# Replacements in a minibinder against a Spirochaetia DUF1801 protein

Target, a DUF1801 domain-containing protein from Spirochaetia: MKSLKSEIPDTTKKSIQEASAGIQKNLHKLRELVLEVASDPDIGGVEETLKWNAPSFIARSGKGTTLRLEHKESSFFLRVHCQSRVVDRFRTAGHPDFEFDGTRGLQFSATETLKGKDRIQGIKDFIRLALTYHSWK

Starting minibinder, 69 residues: MSEEEQILLVLRALGMNEGMSFKDALKSPKMRKMALAFYLQAKKKGGFEAFKRAYREDFDFAEEDARRQ

A model of the two together, with the target as the first chain:
Amino acid sequence: MKSLKSEIPDTTKKSIQEASAGIQKNLHKLRELVLEVASDPDIGGVEETLKWNAPSFIARSGKGTTLRLEHKESSFFLRVHCQSRVVDRFRTAGHPDFEFDGTRGLQFSATETLKGKDRIQGIKDFIRLALTYHSWK
Amino acid sequence: MSEEEQILLVLRALGMNEGMSFKDALKSPKMRKMALAFYLQAKKKGGFEAFKRAYREDFDFAEEDARRQ
Repeated sequence: MKSLKSEIPDTTKKSIQEASAGIQKNLHKLRELVLEVASDPDIGGVEETLKWNAPSFIARSGKGTTLRLEHKESSFFLRVHCQSRVVDRFRTAGHPDFEFDGTRGLQFSATETLKGKDRIQGIKDFIRLALTYHSWK
Repeated sequence: MSEEEQILLVLRALGMNEGMSFKDALKSPKMRKMALAFYLQAKKKGGFEAFKRAYREDFDFAEEDARRQ
């Protein structure tokens, strides 16, 4: 099978495989959303690496801060550095129904299915904030 | 910089403090073990300064935070 999209790095795949099956599906969905937002020409795609043992994304434009996909037994996360203030900026945009891991990012229950127009748009807005971090006013 | 200060800086760069100060988080056996594991990996792979360069963004956040403390 040949993909026209960026292939998942082996190290990212292995890191996601450490999660439970339900969380794996959700982490793959979050990765898809990161790639979708990053396809905006102003962002120009992401570099995918493994940082701190977590799948990590940084905008190729150089204007973003690093996003990470993380998981625990009953939760998964879309995280940024706790000192980056991405969460604070996201909260001012008025997105209801998000749970936060302090200032480190978004927190999701392991049992959530990531769906719904507003839910997906909120996640994408968080991703865009991280990927355009140095462009904020 | 002492070895203990370097381990603390690693924890700051990792950015995981469970709602505590980083100094207090480092007292947790779990957080300390995590920070120490990365620190030892850094020494094995070319030293702490090379590790800082490889994780430059995270260590910039960490050093800025440490200056404010």

The site includes the target's loop residues Trp52, Asn53, Gly64 to Thr66 and His81 to Ser84, with Lys51, Arg68 and Arg104 on strands. The binder meets it with helices 1, 3 and 4. All structures and binding effects here are computed predictions, not experimental findings.

Each mutant is compared with its parent, the best design so far, and replacements carry forward only where stated. Replaced residues always belong to the binder.

## Ser18, Lys57 and His61

This mutant has serine in place of Glu18, lysine in place of Glu57 and histidine in place of Phe61. Glu18 grazes target Lys72 and Arg104, Glu57 hydrogen-bonds to target Thr65 and Thr66, and Phe61 rests against target His81, Gln83, Ser84 and Tyr133. It scores below the parent and has no reliable pose, perhaps through charge reversal or lost packing.

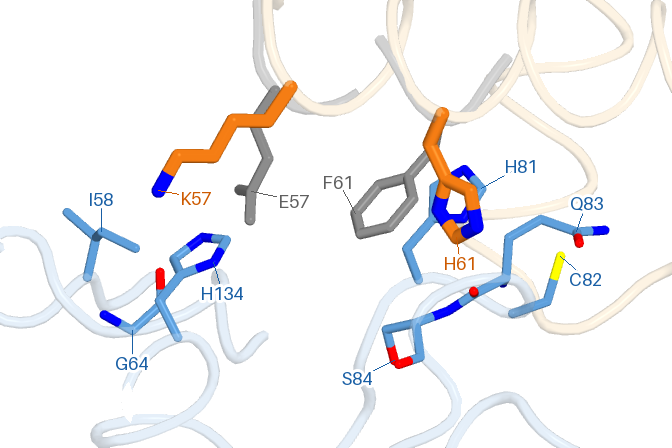
His61 and Lys57 overlaid on the parent's pose near target Gly64, His81 and Gln83, with old side chains gray, new ones orange and target residues blue. Here and below, any dashes link polar atoms that lie close in one sampled model; the description keeps to bonds found in a majority of the models.

## Thr10, Tyr38 and Glu66

Threonine goes in place of Val10, tyrosine in place of Phe38 and glutamate in place of Ala66. Val10 and Phe38 touch target Trp52, Phe38 also meets target Asn53, and Ala66 has no lasting contact. Predicted binding is much weaker. The pose is uncertain, and no single replacement can be blamed.

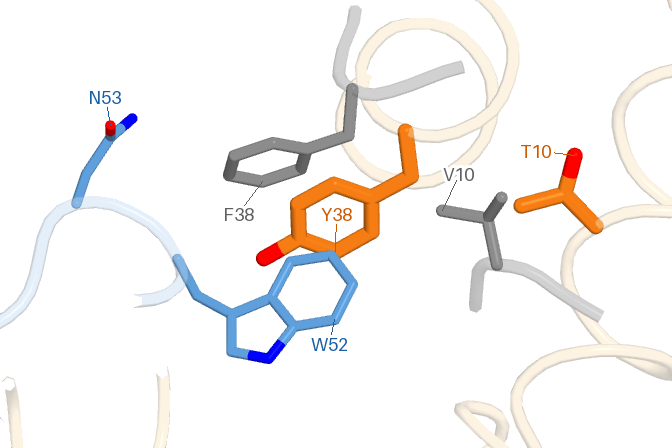
Tyr38 and Thr10 overlaid on the parent's pose near target Trp52 and Asn53.

## Val57

Valine in place of Glu57 changes the partner of target Thr65 and Thr66. The predicted loss is large, with no dependable pose. Valine's side chain cannot accept hydrogen bonds, which probably matters here.

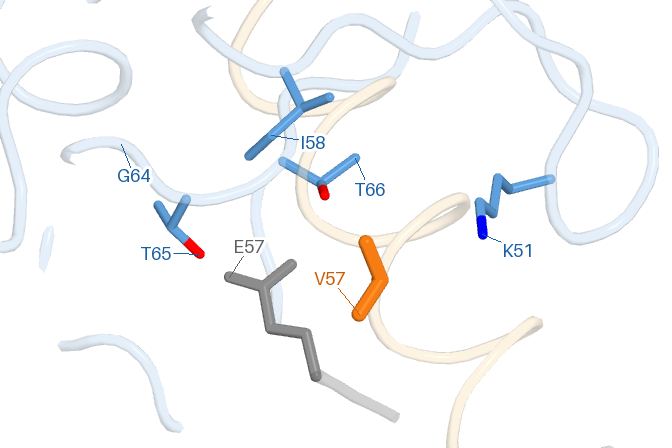
Val57 overlaid on the parent's pose near target Thr65 and Thr66.

## Met51

Methionine stands in place of Phe51, which lies against target Trp52. The mutant scores far below the parent and cannot be placed reliably. A flexible chain may support the tryptophan less well than a flat ring.

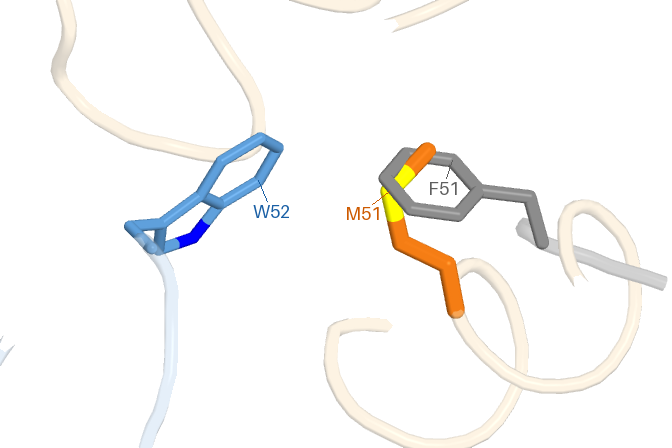
Met51 overlaid on the parent's pose near target Trp52.

## Thr13

Threonine goes in place of Ala13, which touches target Trp52 and hydrogen-bonds through its backbone to target His81. A large predicted loss follows. The pose is uncertain, but a branched side chain may be too bulky here.

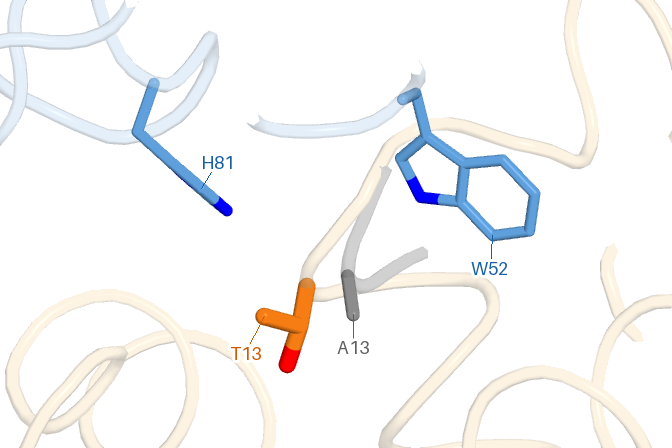
Thr13 with target Trp52 and His81.

## Phe14, Leu18 and Ile38

This mutant has phenylalanine in place of Leu14, leucine in place of Glu18 and isoleucine in place of Phe38. Leu14 and Phe38 contact target Trp52, while Glu18 skims target Lys72 and Arg104. Predicted binding is much stronger, and this becomes the parent.

Phe14 packs against target Trp52, Ile38 grazes it, and Leu18 brushes target Arg104. Binder Met16 gains contact with target His81 and Gln83, and binder Asn17 with target Trp52. Binder Val10's packing and the backbone bonds to target His81 are lost. This repacking may explain the gain, but no replacement is isolated.

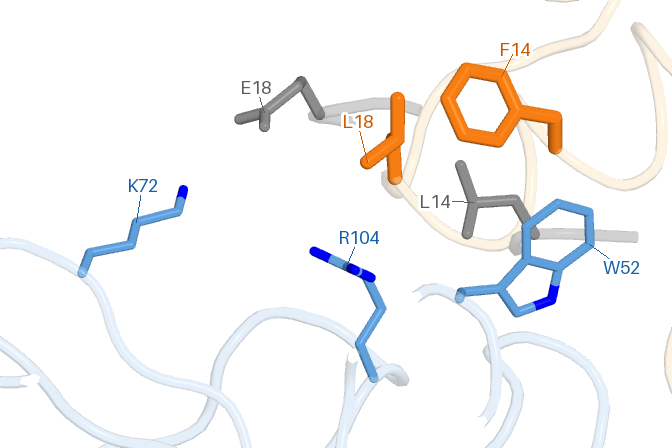
Phe14 and Leu18 with target Trp52, Lys72 and Arg104.

## Trp55, Gly57 and Leu68

Tryptophan goes in place of Tyr55, glycine in place of Glu57 and leucine in place of binder Arg68. Tyr55 lies against target Lys51 and Trp52, Glu57 bonds to the target threonines, and Arg68 grazes target Gln83. The mutant scores far below the parent, without a reliable pose. Glycine plausibly costs both hydrogen bonds and helix stability, though the others may contribute.

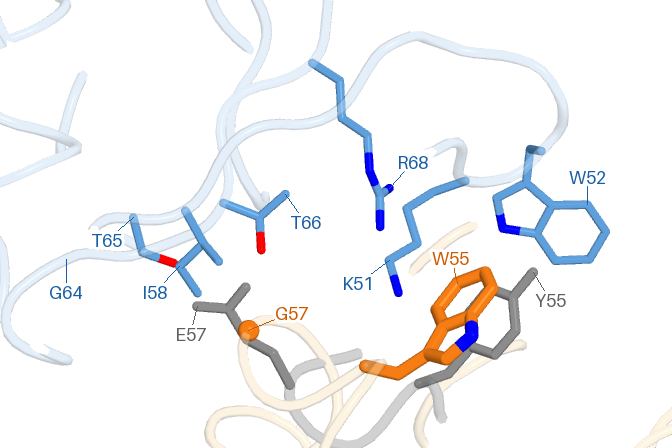
Trp55 and Gly57 with target Lys51, Trp52, Thr65 and Thr66.

## Glu14, Ser17 and Glu51

Glutamate stands in place of both Phe14 and Phe51, and serine in place of Asn17. All three originals touch target Trp52, and Asn17 also hydrogen-bonds to target Arg68 and, by its backbone, Arg104. Predicted binding is far weaker. No clear pose emerges, possibly because burying charges beside the tryptophan is costly.

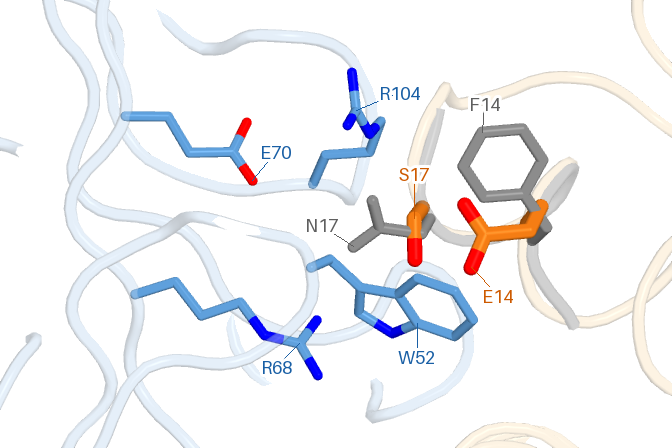
Ser17 and Glu14 overlaid on the parent's pose near target Trp52, Arg68 and Arg104.

## Val54, Phe55 and Glu58

This mutant has valine in place of Ala54, phenylalanine in place of Tyr55 and glutamate in place of Asp58. Ala54's backbone bonds to target Lys51, Tyr55 touches target Lys51 and Trp52, and Asp58 hydrogen-bonds to target Trp52 and forms a salt bridge with target Arg68. The result is a predicted loss.

Phe55 keeps its packing, but Val54 only grazes target Lys51, and Glu58 pairs with that lysine instead of its former partners. The longer acid may fit aspartate's niche poorly.

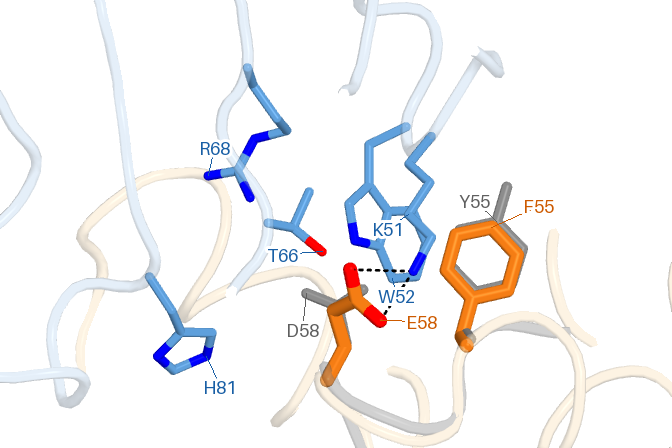
Glu58 and Phe55 with target Lys51, Trp52 and Arg68.

## Met51, Asn57 and Pro58

Methionine goes in place of Phe51, asparagine in place of Glu57 and proline in place of Asp58. Together the originals engage target Trp52, Thr65, Thr66 and Arg68. The predicted loss is large and the pose unresolved. Likely causes include losing both acids and distorting helix 4 with proline.

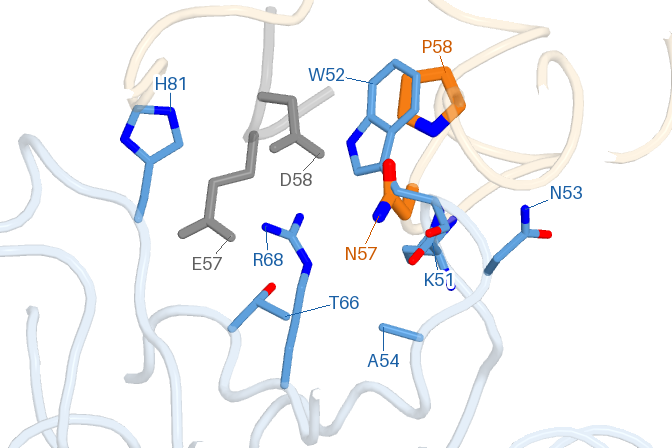
Asn57 and Pro58 overlaid on the parent's pose near target Trp52, Thr66 and Arg68.

## Asp19, Ala38 and Leu54

Aspartate stands in place of Gly19, alanine in place of Ile38 and leucine in place of Ala54. Gly19 grazes target Arg104, Ile38 grazes target Trp52, and Ala54's backbone bonds to target Lys51. This scores far below the parent.

Asp19 packs against target Arg104 and Leu54 keeps the backbone bond, but Ala38 loses contact and binder Tyr55 leaves target Lys51. Lost packing or an altered loop at position 19 could be responsible.

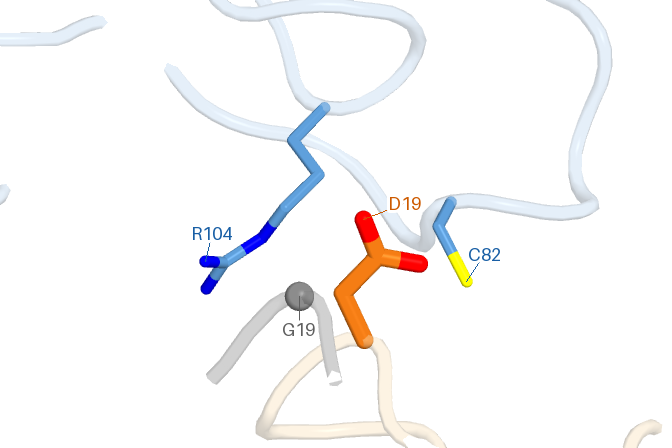
Asp19 with target Cys82 and Arg104.

## Leu65

Leucine goes in place of Asp65, which hydrogen-bonds to target Gln83. Predicted binding is weaker. Leucine rests against the glutamine, but packing apparently does not repay the lost bond.

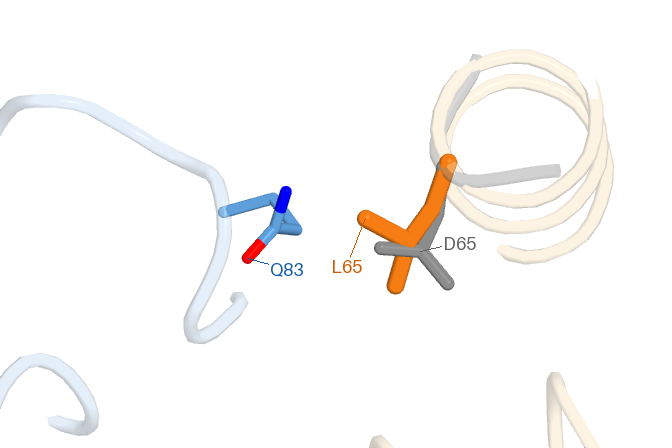
Leu65 with target Gln83.

## Tyr38

Tyrosine stands in place of Ile38, which only brushes target Trp52. The mutant scores above the parent and succeeds it. Tyr38 packs against target Trp52 and hydrogen-bonds to target Asn53, so its greater reach probably helps.

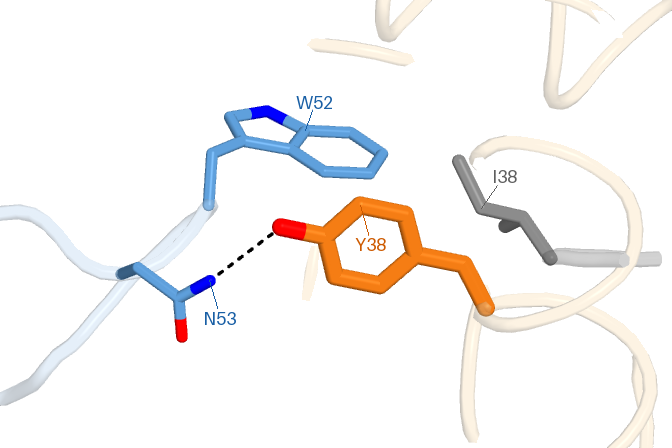
Tyr38 with target Trp52 and Asn53.

## Leu14, Ala18 and Glu41

This mutant has leucine in place of Phe14, alanine in place of Leu18 and glutamate in place of Gln41. Phe14 touches target Trp52, Leu18's backbone bonds to target Arg104, and Gln41 has no lasting contact. There is a predicted gain, and all three carry forward.

Leu14 still meets target Trp52, Ala18 grazes target Arg104, and Glu41 stays unengaged. Binder Met16 gains target Cys82, while binder Tyr38 loses its hydrogen bond. These contacts do not clearly explain the gain.

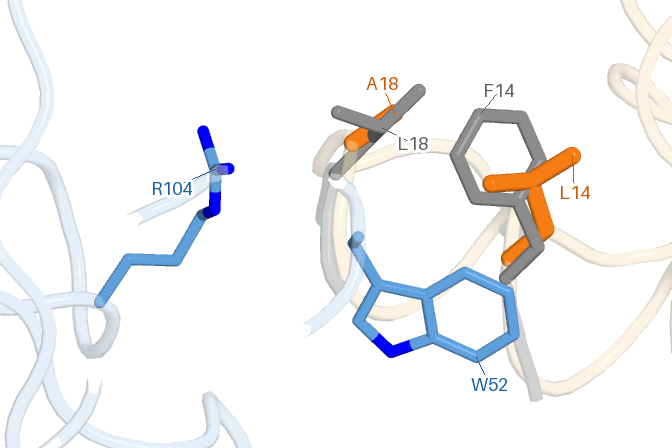
Leu14 and Ala18 with target Trp52 and Arg104.

## Thr10, Asn27 and Lys56

Threonine goes in place of Val10, asparagine in place of Lys27 and lysine in place of Arg56. Only Val10 reaches the target, brushing Trp52. Predicted binding is about the same. Thr10 keeps that faint contact, and binder Tyr38 regains its bond to target Asn53 without evident benefit.

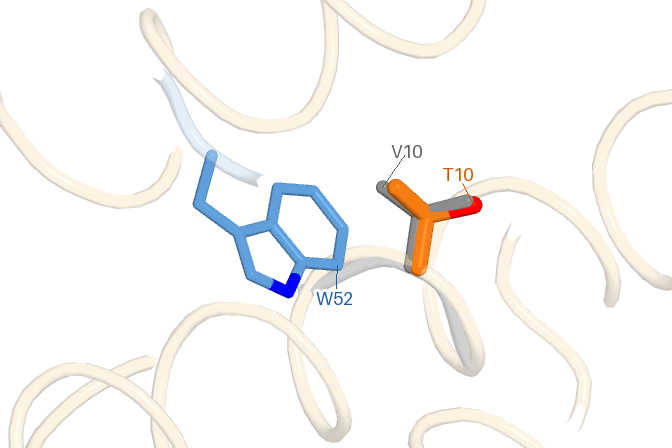
Thr10 with target Trp52.

## Ala19

Alanine stands in place of Gly19, a loop residue grazing target Arg104. The predicted loss is large, and the binder shifts. Its Ala13 leaves target Trp52 and its Met16 leaves target His81 and Cys82, while its Ala37 and Glu41 meet the tryptophan. Glycine may permit a loop shape that other residues resist.

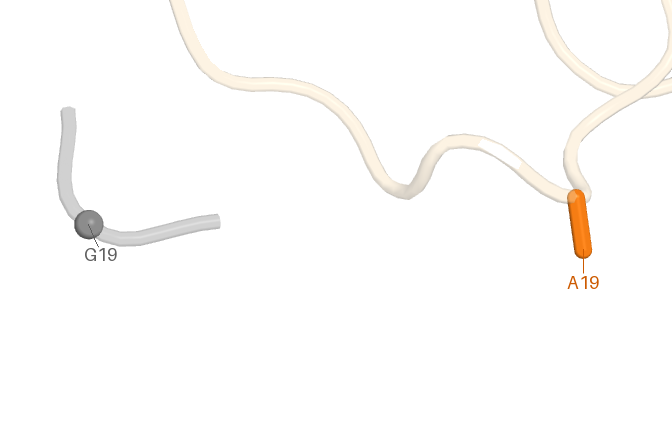
Ala19, with the parent overlaid on the mutant's pose.

## Thr10, Trp42 and Lys56

This mutant has threonine in place of Val10, tryptophan in place of Ala42 and lysine in place of Arg56. Val10 skims target Trp52, and the others lack stable contacts. It scores about level with the parent, probably because none of the new residues engages the target.

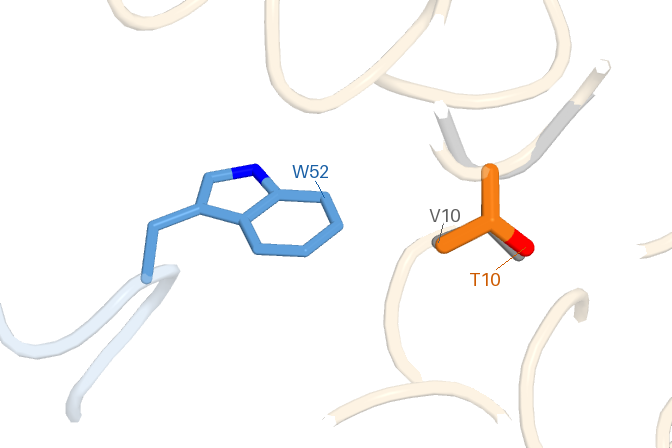
Thr10 with target Trp52.

## Thr10

Threonine in place of Val10 now comes alone, at the fringe of target Trp52. Predicted binding is essentially unchanged. The faint contact disappears, suggesting it is dispensable in this parent.

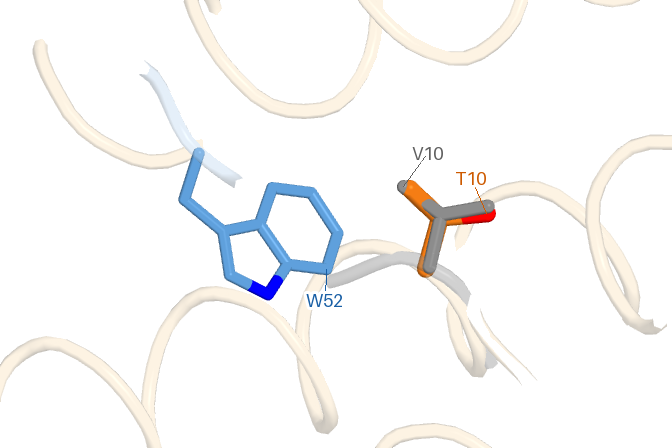
Thr10 with target Trp52.

## Leu18, Met51 and Glu68

Leucine goes in place of Ala18, methionine in place of Phe51 and glutamate in place of binder Arg68. Ala18 grazes target Arg104, Phe51 lies against target Trp52, and Arg68 has no lasting contact. The mutant scores below the parent. Contacts are similar, with binder Tyr38 again bonding to target Asn53. Losing the ring at 51 is a plausible cause, given methionine's earlier result alone.

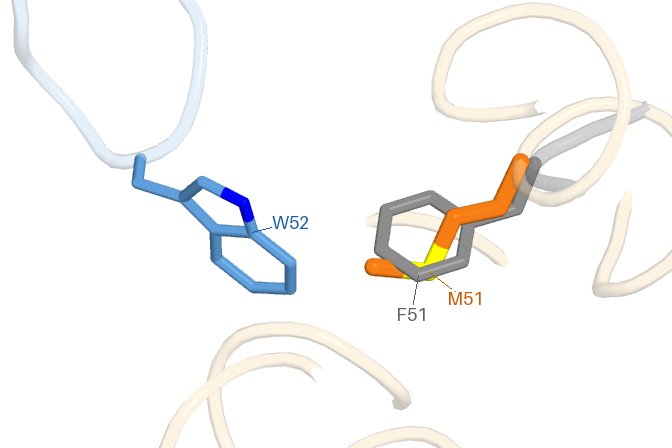
Met51 with target Trp52.

## The best design and what the target favors

The best design is the mutant that introduces Leu14, Ala18 and Glu41, and its predicted binding is far stronger than the starting design's. Overall it has alanine in place of Glu18, tyrosine in place of Phe38 and glutamate in place of Gln41.

Final sequence: MSEEEQILLVLRALGMNAGMSFKDALKSPKMRKMALAYYLEAKKKGGFEAFKRAYREDFDFAEEDARRQ

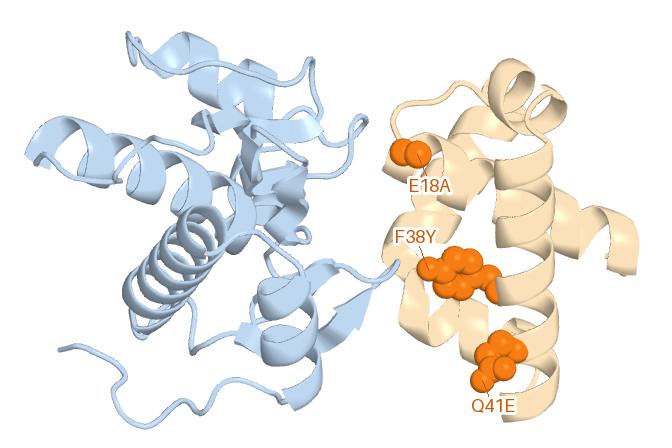
The final complex, with the target pale blue, the binder pale orange and side chains differing from the start as orange spheres.

The predictions favor enclosing target Trp52 with a small Ala13, a hydrophobic residue at 14, Asn17, and aromatic rings at 38, 51 and 55. Tyr38 helps as a single replacement but also appears in an early losing mutant, so context may matter. Binder Met16 and Phe61 provide nonpolar cover for the target's His81 to Ser84 loop.

Among polar contacts, they favor Glu57 for target Thr65 and Thr66, the short Asp58 for target Trp52 and Arg68, and Asp65 for target Gln83. Binder positions 10, 27, 42 and 56 appear tolerant in the final design. The predictions argue against added bulk at 13, methionine at 51, new charges in the hydrophobic cluster, removing the interface acids, and replacing Gly19.